Side-chain swaps in a minibinder against a Stutzerimonas PilZ domain-containing protein

The target was a PilZ domain-containing protein from Stutzerimonas.

Target sequence: MSDERRQQQRLPIPVTLEVFDASSGERLGRVVDLSLGGFMLLSEQPQTEGAHRCRITRIPPSVGLEELILGTECLWSRAGADDRHHWSGFHFDDLDEAQHLHLQALLECFSHTP

Starting binder: QKKKLKKKLKKLSKEERKEIYREIYQDRADVLEKQAKENGGYPFIFKGLNPDGQKFFDDNLEKYLQ

This is the structural model for those sequences.
Amino acid sequence: MSDERRQQQRLPIPVTLEVFDASSGERLGRVVDLSLGGFMLLSEQPQTEGAHRCRITRIPPSVGLEELILGTECLWSRAGADDRHHWSGFHFDDLDEAQHLHLQALLECFSHTP
Amino acid sequence: QKKKLKKKLKKLSKEERKEIYREIYQDRADVLEKQAKENGGYPFIFKGLNPDGQKFFDDNLEKYLQ
Repeated sequence: MSDERRQQQRLPIPVTLEVFDASSGERLGRVVDLSLGGFMLLSEQPQTEGAHRCRITRIPPSVGLEELILGTECLWSRAGADDRHHWSGFHFDDLDEAQHLHLQALLECFSHTP
Repeated sequence: QKKKLKKKLKKLSKEERKEIYREIYQDRADVLEKQAKENGGYPFIFKGLNPDGQKFFDDNLEKYLQ
């Protein structure tokens, strides 16, 4: 079996986006997957379903943002297969125009061609 | 066509869109866990951000709009 068929997905981009609760200052976890509609968080604790105001940090300097603060809703949280981490899915609330542009700029940072 | 599917998504209520995202992120987590298993476990995930989140959504949107 060829490596090409086993690795159709690209390798992870060496970017570590950290997420904090904007109200409490608590670190929630790291972003492991990002799209225009939301993100997936990996953490060492389960997340509570419902509204979260999230502060996304460690944004690459090339994006031109130190942080991105967005209203979100945690849709679910579940234990991972390693019995140590938890996966959580977050959906972005309706974004204003500036927030949408900032999110697009962040996503464009990861749209590299080989 | 993906353009028509994205327009259909925008016409949905906020709650209907959230349900689609609930489903897609659970399916996406399953994909990422399989990738980790095949590549040495969770250390693979901790190498960084997965590059295909938006692509996964775009490629599978029709399924979630059924």

All structures and binding outcomes here came from prediction, and none was measured.

1. Y42N+Q54S was predicted to match the starting design, which was kept. Binder Tyr42 in helix 3 had lain against target Leu42, Asp82, His85 and Trp87, hydrogen-bonding to Ala81 and Trp87, whereas asparagine found no lasting partner. In helix 4, serine lost Gln54's hold on target Ser35 and Leu36. Binder Phe44 picked up target Gly80, Ala81 and Asp82, which may have offset the losses.

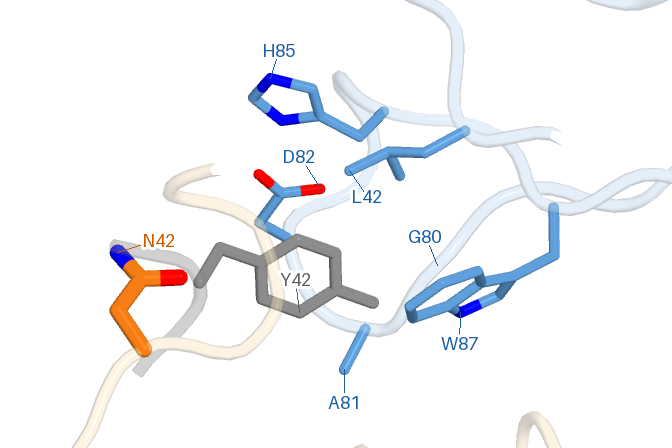
Y42N near target Leu42, Asp82, His85 and Trp87, with the old side chain gray, the new one orange and target residues blue. Only one of the repeated predictions is pictured each time, with dashes for its possible hydrogen bonds; the text counts only contacts that most of the models share.

2. With K3E+K47P, binding was expected to decrease relative to the starting design. Binder position 3 in helix 1 had no stable target contact either way. Lys47 in helix 3 had rested on target Pro12, while its replacement only grazed target Thr16. Proline restricts the backbone and lacks an amide hydrogen, so it may have distorted the end of that helix.

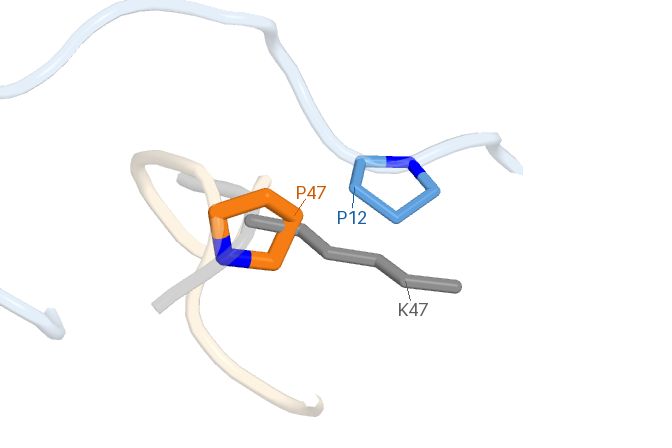
K47P beside target Pro12.

3. For E33L+Q35L, the computed result was a large loss against the starting design. Binder Glu33 in helix 2 had touched target Gly80, Ala81 and Trp87 and hydrogen-bonded to the Ala81 backbone. Leucine, whose side chain cannot make that bond, kept only Trp87, and binder position 35 lost a faint contact with target Gln9. Releasing the target loop around Ala81 was a plausible cause, though neither swap was tried alone.

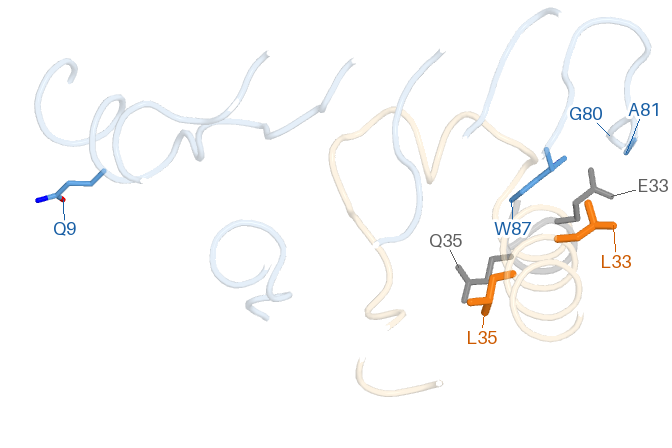
E33L+Q35L with target Gln9, Gly80, Ala81 and Trp87.

4. Y42Q+K47I was predicted to underperform the starting design. Glutamine kept none of binder Tyr42's contacts. Binder Ile47 left target Pro12 for Val32 and Trp87 and made a backbone hydrogen bond to Arg30. Meanwhile binder Ile45 lost target Val32 and Trp87, and binder Phe44 moved onto target Leu42, Asp82 and His85. Helix 3 appeared to have settled into a less favorable position.

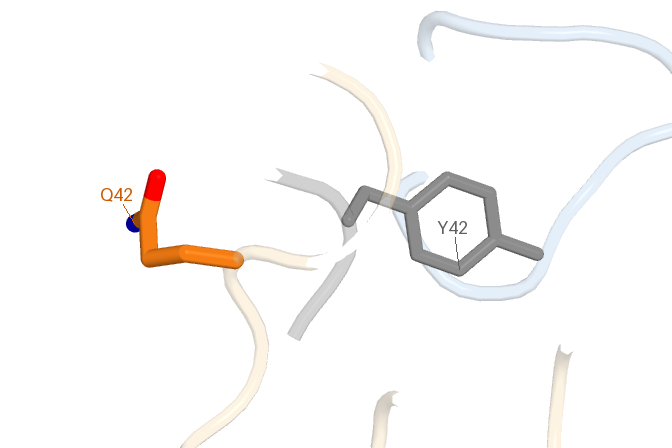
Y42Q, with the old binder laid onto the new pose.

5. With F46L+L49I, binding was expected to increase over the starting design, and this candidate became the best design so far. Binder Leu46 kept phenylalanine's contacts with target Arg30 and Leu42, dropped His85 and added a backbone hydrogen bond to Arg30. In the following binder loop, Ile49 traded target Val32 and Asp33 for Val15 and Leu17 while retaining Val31 and Phe110. Its backbone stayed bonded to target Ile13 but no longer to Val15. The more uniformly hydrophobic surroundings may have suited isoleucine, but the gain belonged to the pair.

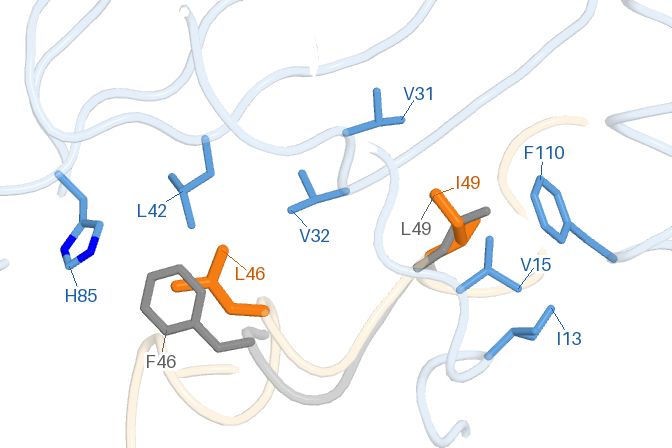
F46L+L49I among target Ile13, Val15, Val31, Leu42, His85 and Phe110.

6. For Y42W+I45T, the modelled result was a loss relative to the best design so far. The bulkier tryptophan left binder Tyr42's site around target Leu42, His85 and Trp87 and touched only Pro12. Threonine, smaller and more polar, lost binder Ile45's packing against target Val32 and Trp87. Both swaps thus took helix 3 side chains off the same aromatic ring, a likely source of the cost.

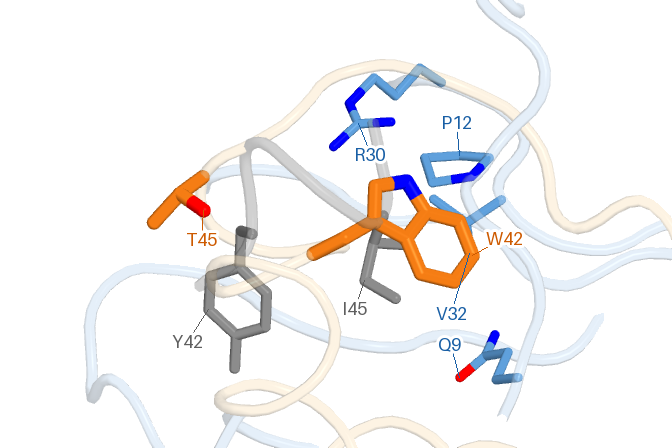
Y42W+I45T near target Gln9, Pro12, Arg30 and Val32, with the old binder laid onto the new pose.

7. Q26F+L46D was predicted to fall short of the best design so far. Binder Phe26 kept glutamine's contact with target Trp76 and added Arg78. Binder Asp46 formed a salt bridge with target Arg30, but gave up the backbone hydrogen bond to it and the packing against Leu42. A carboxylate is costly to remove from water, and the new charge pair may not have repaid that.

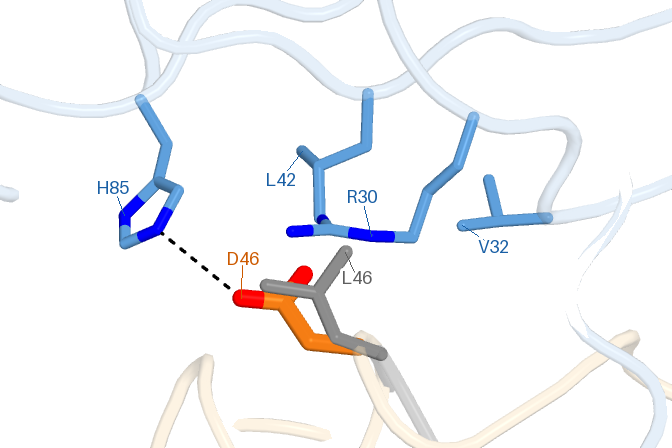
L46D with target Arg30, Val32, Leu42 and His85.

8. With R22E+F44L, binding was expected to drop below the best design so far. Binder Glu22 still lay against target Leu75 and Trp76, but arginine's hydrogen bond to the Leu75 backbone gave way to one from the binder backbone to Trp76. Binder Leu44 kept target Pro12 and lost Leu11. The charge reversal, the smaller hydrophobic surface or both could have been responsible.

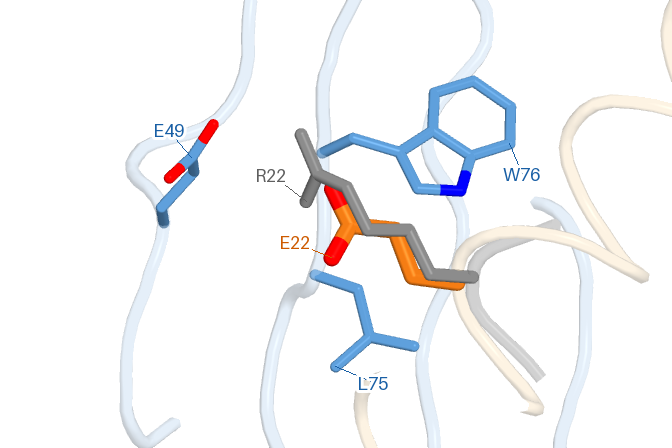
R22E with target Glu49, Leu75 and Trp76.

9. For Y25F+N50H, the computed result was parity with the best design so far, so neither swap was kept. Without its hydroxyl, binder residue 25 lost hydrogen bonds to target Ser35 and Gly38, but its packing spread from Gly38 and Trp76 to include Met40, Gly89, Phe90 and His91. Binder His50 preserved the backbone pairing with target Val32 but lost asparagine's side-chain bond to it. Added packing may have balanced the lost polar contacts.

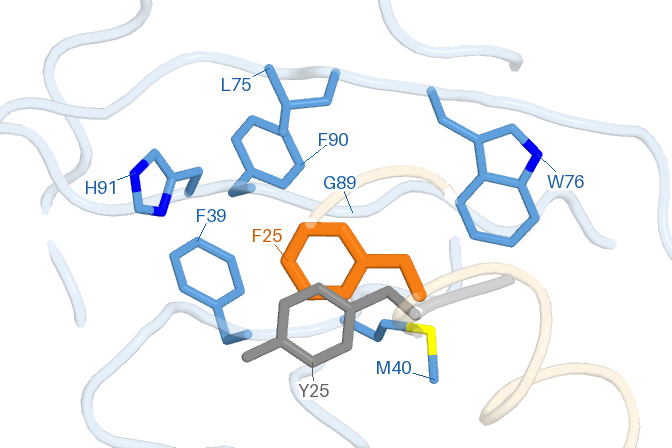
Y25F among target Met40, Trp76, Gly89, Phe90 and His91.

10. A29E+I49Y was predicted to underperform the best design so far by a wide margin. Binder Glu29 gained a salt bridge with target Arg78 and lost alanine's contact with Trp76. Binder Tyr49 merely brushed target Pro12, giving up Val15, Leu17, Val31, Phe110 and the backbone bond to Ile13. Tyrosine was probably too large for the hydrophobic site that had accommodated leucine and isoleucine.

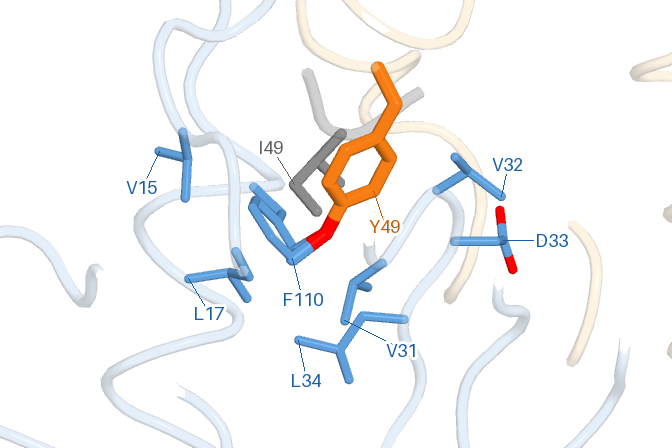
I49Y with target Val15, Leu17, Val31 and Phe110.

11. With L32P+I45D, binding was expected to fall far below the best design so far. Binder Pro32 still touched target Trp87 as leucine had, but a proline within helix 2 risked bending it. Aspartate lost binder Ile45's contacts with target Val32 and Trp87, a nonpolar surface ill suited to a charge. Binder Ala29, Tyr42 and Leu46 also shed contacts, suggesting a wider disturbance.

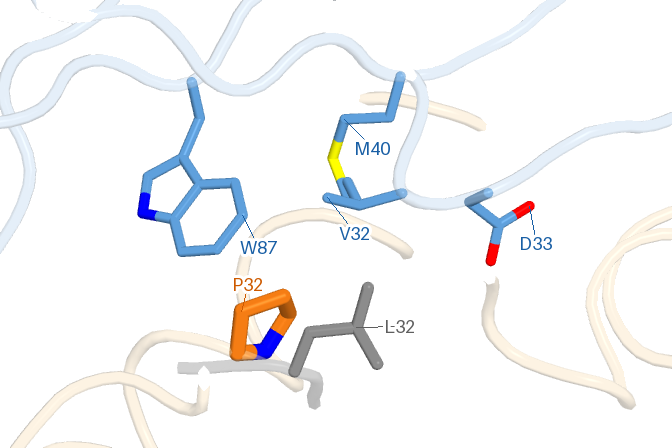
L32P with target Val32, Asp33, Met40 and Trp87.

12. For R22Q+L46I, the modelled result was a loss against the best design so far. Binder Gln22 stayed on target Leu75 and Trp76 without arginine's hydrogen bond to the Leu75 backbone. Binder Ile46 reproduced leucine's contacts, although neighboring Lys47 let go of target Pro12. Glutamate at position 22 had lost the same bond, which hinted that it mattered, but neither candidate isolated it.

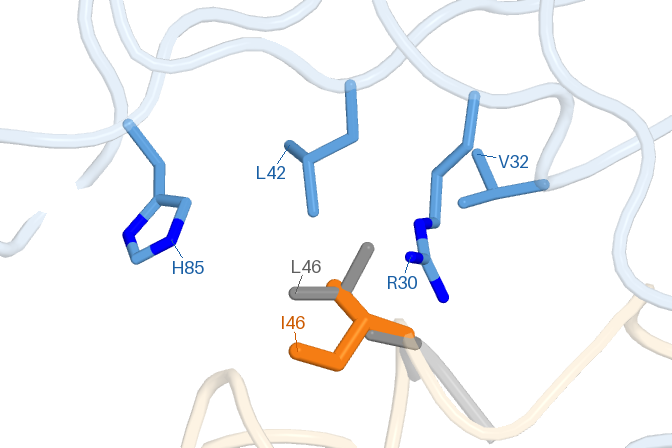
L46I with target Arg30, Val32, Leu42 and His85.

13. Y25F+N60Q was predicted to outperform the best design so far, and both swaps were carried forward. Binder Phe25 again exchanged tyrosine's hydrogen bonds for broader packing, here against target Gly38, Leu75, Trp76, Gly89, Phe90 and His91. Binder position 60 in helix 4 had no persistent target contact before or after. Since Y25F had only tied alongside N50H, either His50 had masked a benefit or Gln60 helped indirectly; the contacts did not settle the matter.

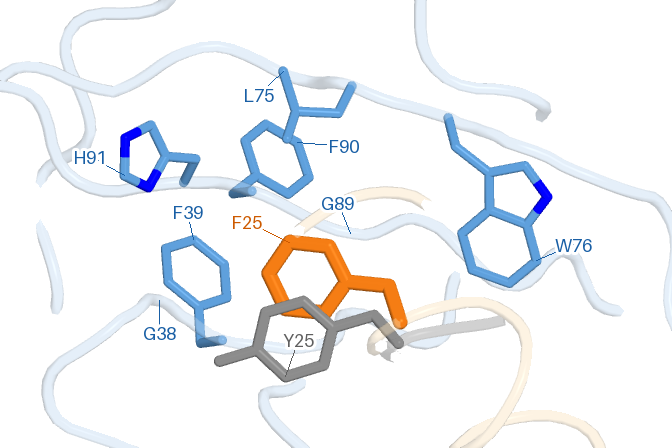
Y25F among target Gly38, Leu75, Trp76, Gly89, Phe90 and His91.

14. With A29P+L46Y, binding was expected to decrease sharply from the best design so far. Binder Ala29 had nestled against target Met40, Trp76 and Trp87, and binder Leu46 against target Arg30, Leu42 and His85. The candidate could not be placed reliably on the target, leaving no new contacts to interpret. Proline may have disrupted helix 2, and tyrosine may have fitted poorly, though phenylalanine had earlier occupied that spot.

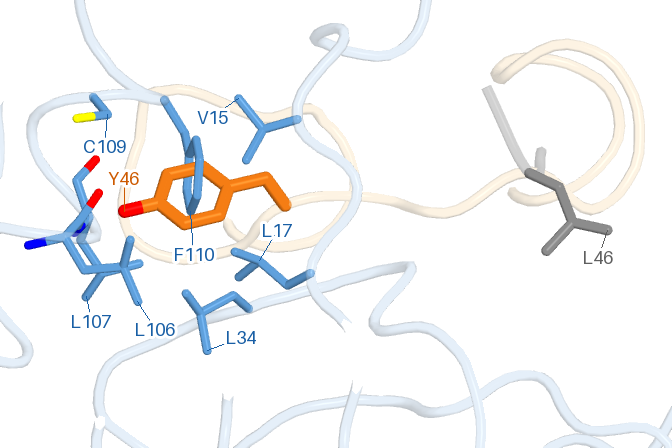
L46Y near target Val15, Leu17, Leu34 and Phe110, with the candidate laid onto the earlier design's pose.

15. For Y21F+G48L, the computed result was a large loss relative to the best design so far. Binder residue 21 touched target His91 with either ring. Binder Gly48 had skimmed target Pro12, Ile13, Val15, Arg30, Val31 and Val32, whereas leucine reached only Pro12. Glycine's light contacts probably reflected a tight space, or a loop shape that a larger residue could not easily adopt.

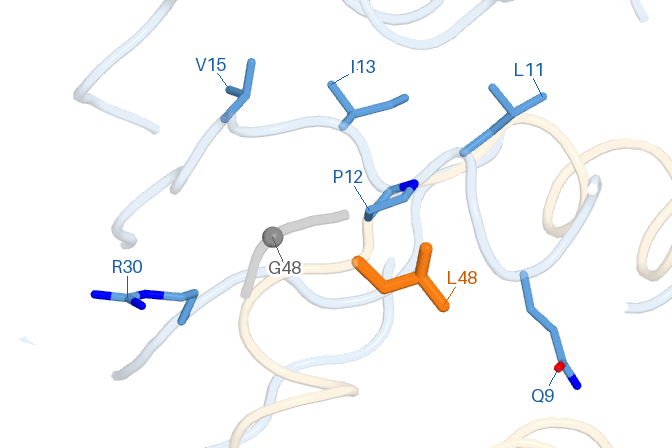
G48L with target Leu11, Pro12, Ile13, Val15 and Arg30.

16. R28Y+L46I was predicted to trail far behind the best design so far. Binder Tyr28 still lay against target Asp33 and Met40, but a hydrogen bond replaced arginine's salt bridge to Asp33. Binder Ile46 kept target Arg30 and Leu42 and lost His85. L46I had accompanied a smaller loss in candidate 12, so the missing charge pair was a reasonable suspect, although the parent designs differed.

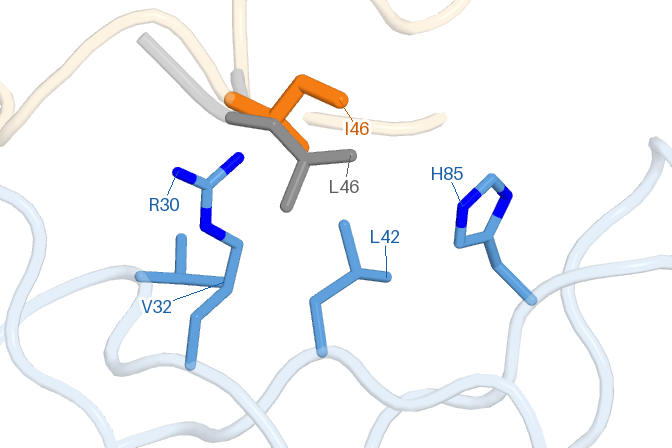
L46I beside target Arg30, Val32, Leu42 and His85.

The best design overall was candidate 13, carrying Y25F+F46L+L49I+N60Q. It was predicted to bind far better than the start, with a confidently modelled interface.

Final binder: QKKKLKKKLKKLSKEERKEIYREIFQDRADVLEKQAKENGGYPFILKGINPDGQKFFDDQLEKYLQ

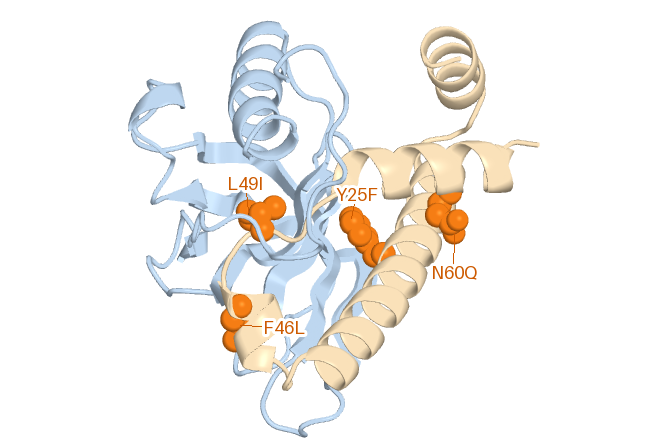
The whole final complex, with the target pale blue, the binder pale orange and the side chains that differ from the start as orange spheres.

What this target wanted had to be inferred from paired swaps. Along binder helix 2, the predictions favored phenylalanine at 25 against target Trp76 and Gly89 to His91, a small alanine at 29, and leucine at 32 beside target Trp87. Around that core they favored specific polar partners: binder Arg22 for the target Leu75 backbone, binder Arg28 for target Asp33, and binder Glu33 for the target Ala81 backbone.

In binder helix 3 and the following loop, they favored Ile45 against target Val32 and Trp87, leucine at 46 against target Arg30 and Leu42, glycine at 48, and isoleucine at 49 against target Leu17, Val31 and Phe110. Binder Tyr42 made extensive contacts, yet one candidate replaced it at no predicted cost. The predictions went against candidates that put proline in the contacting helices, acidic residues at binder positions 22, 29, 45 or 46, or extra bulk at 48 or 49, even where a new salt bridge formed.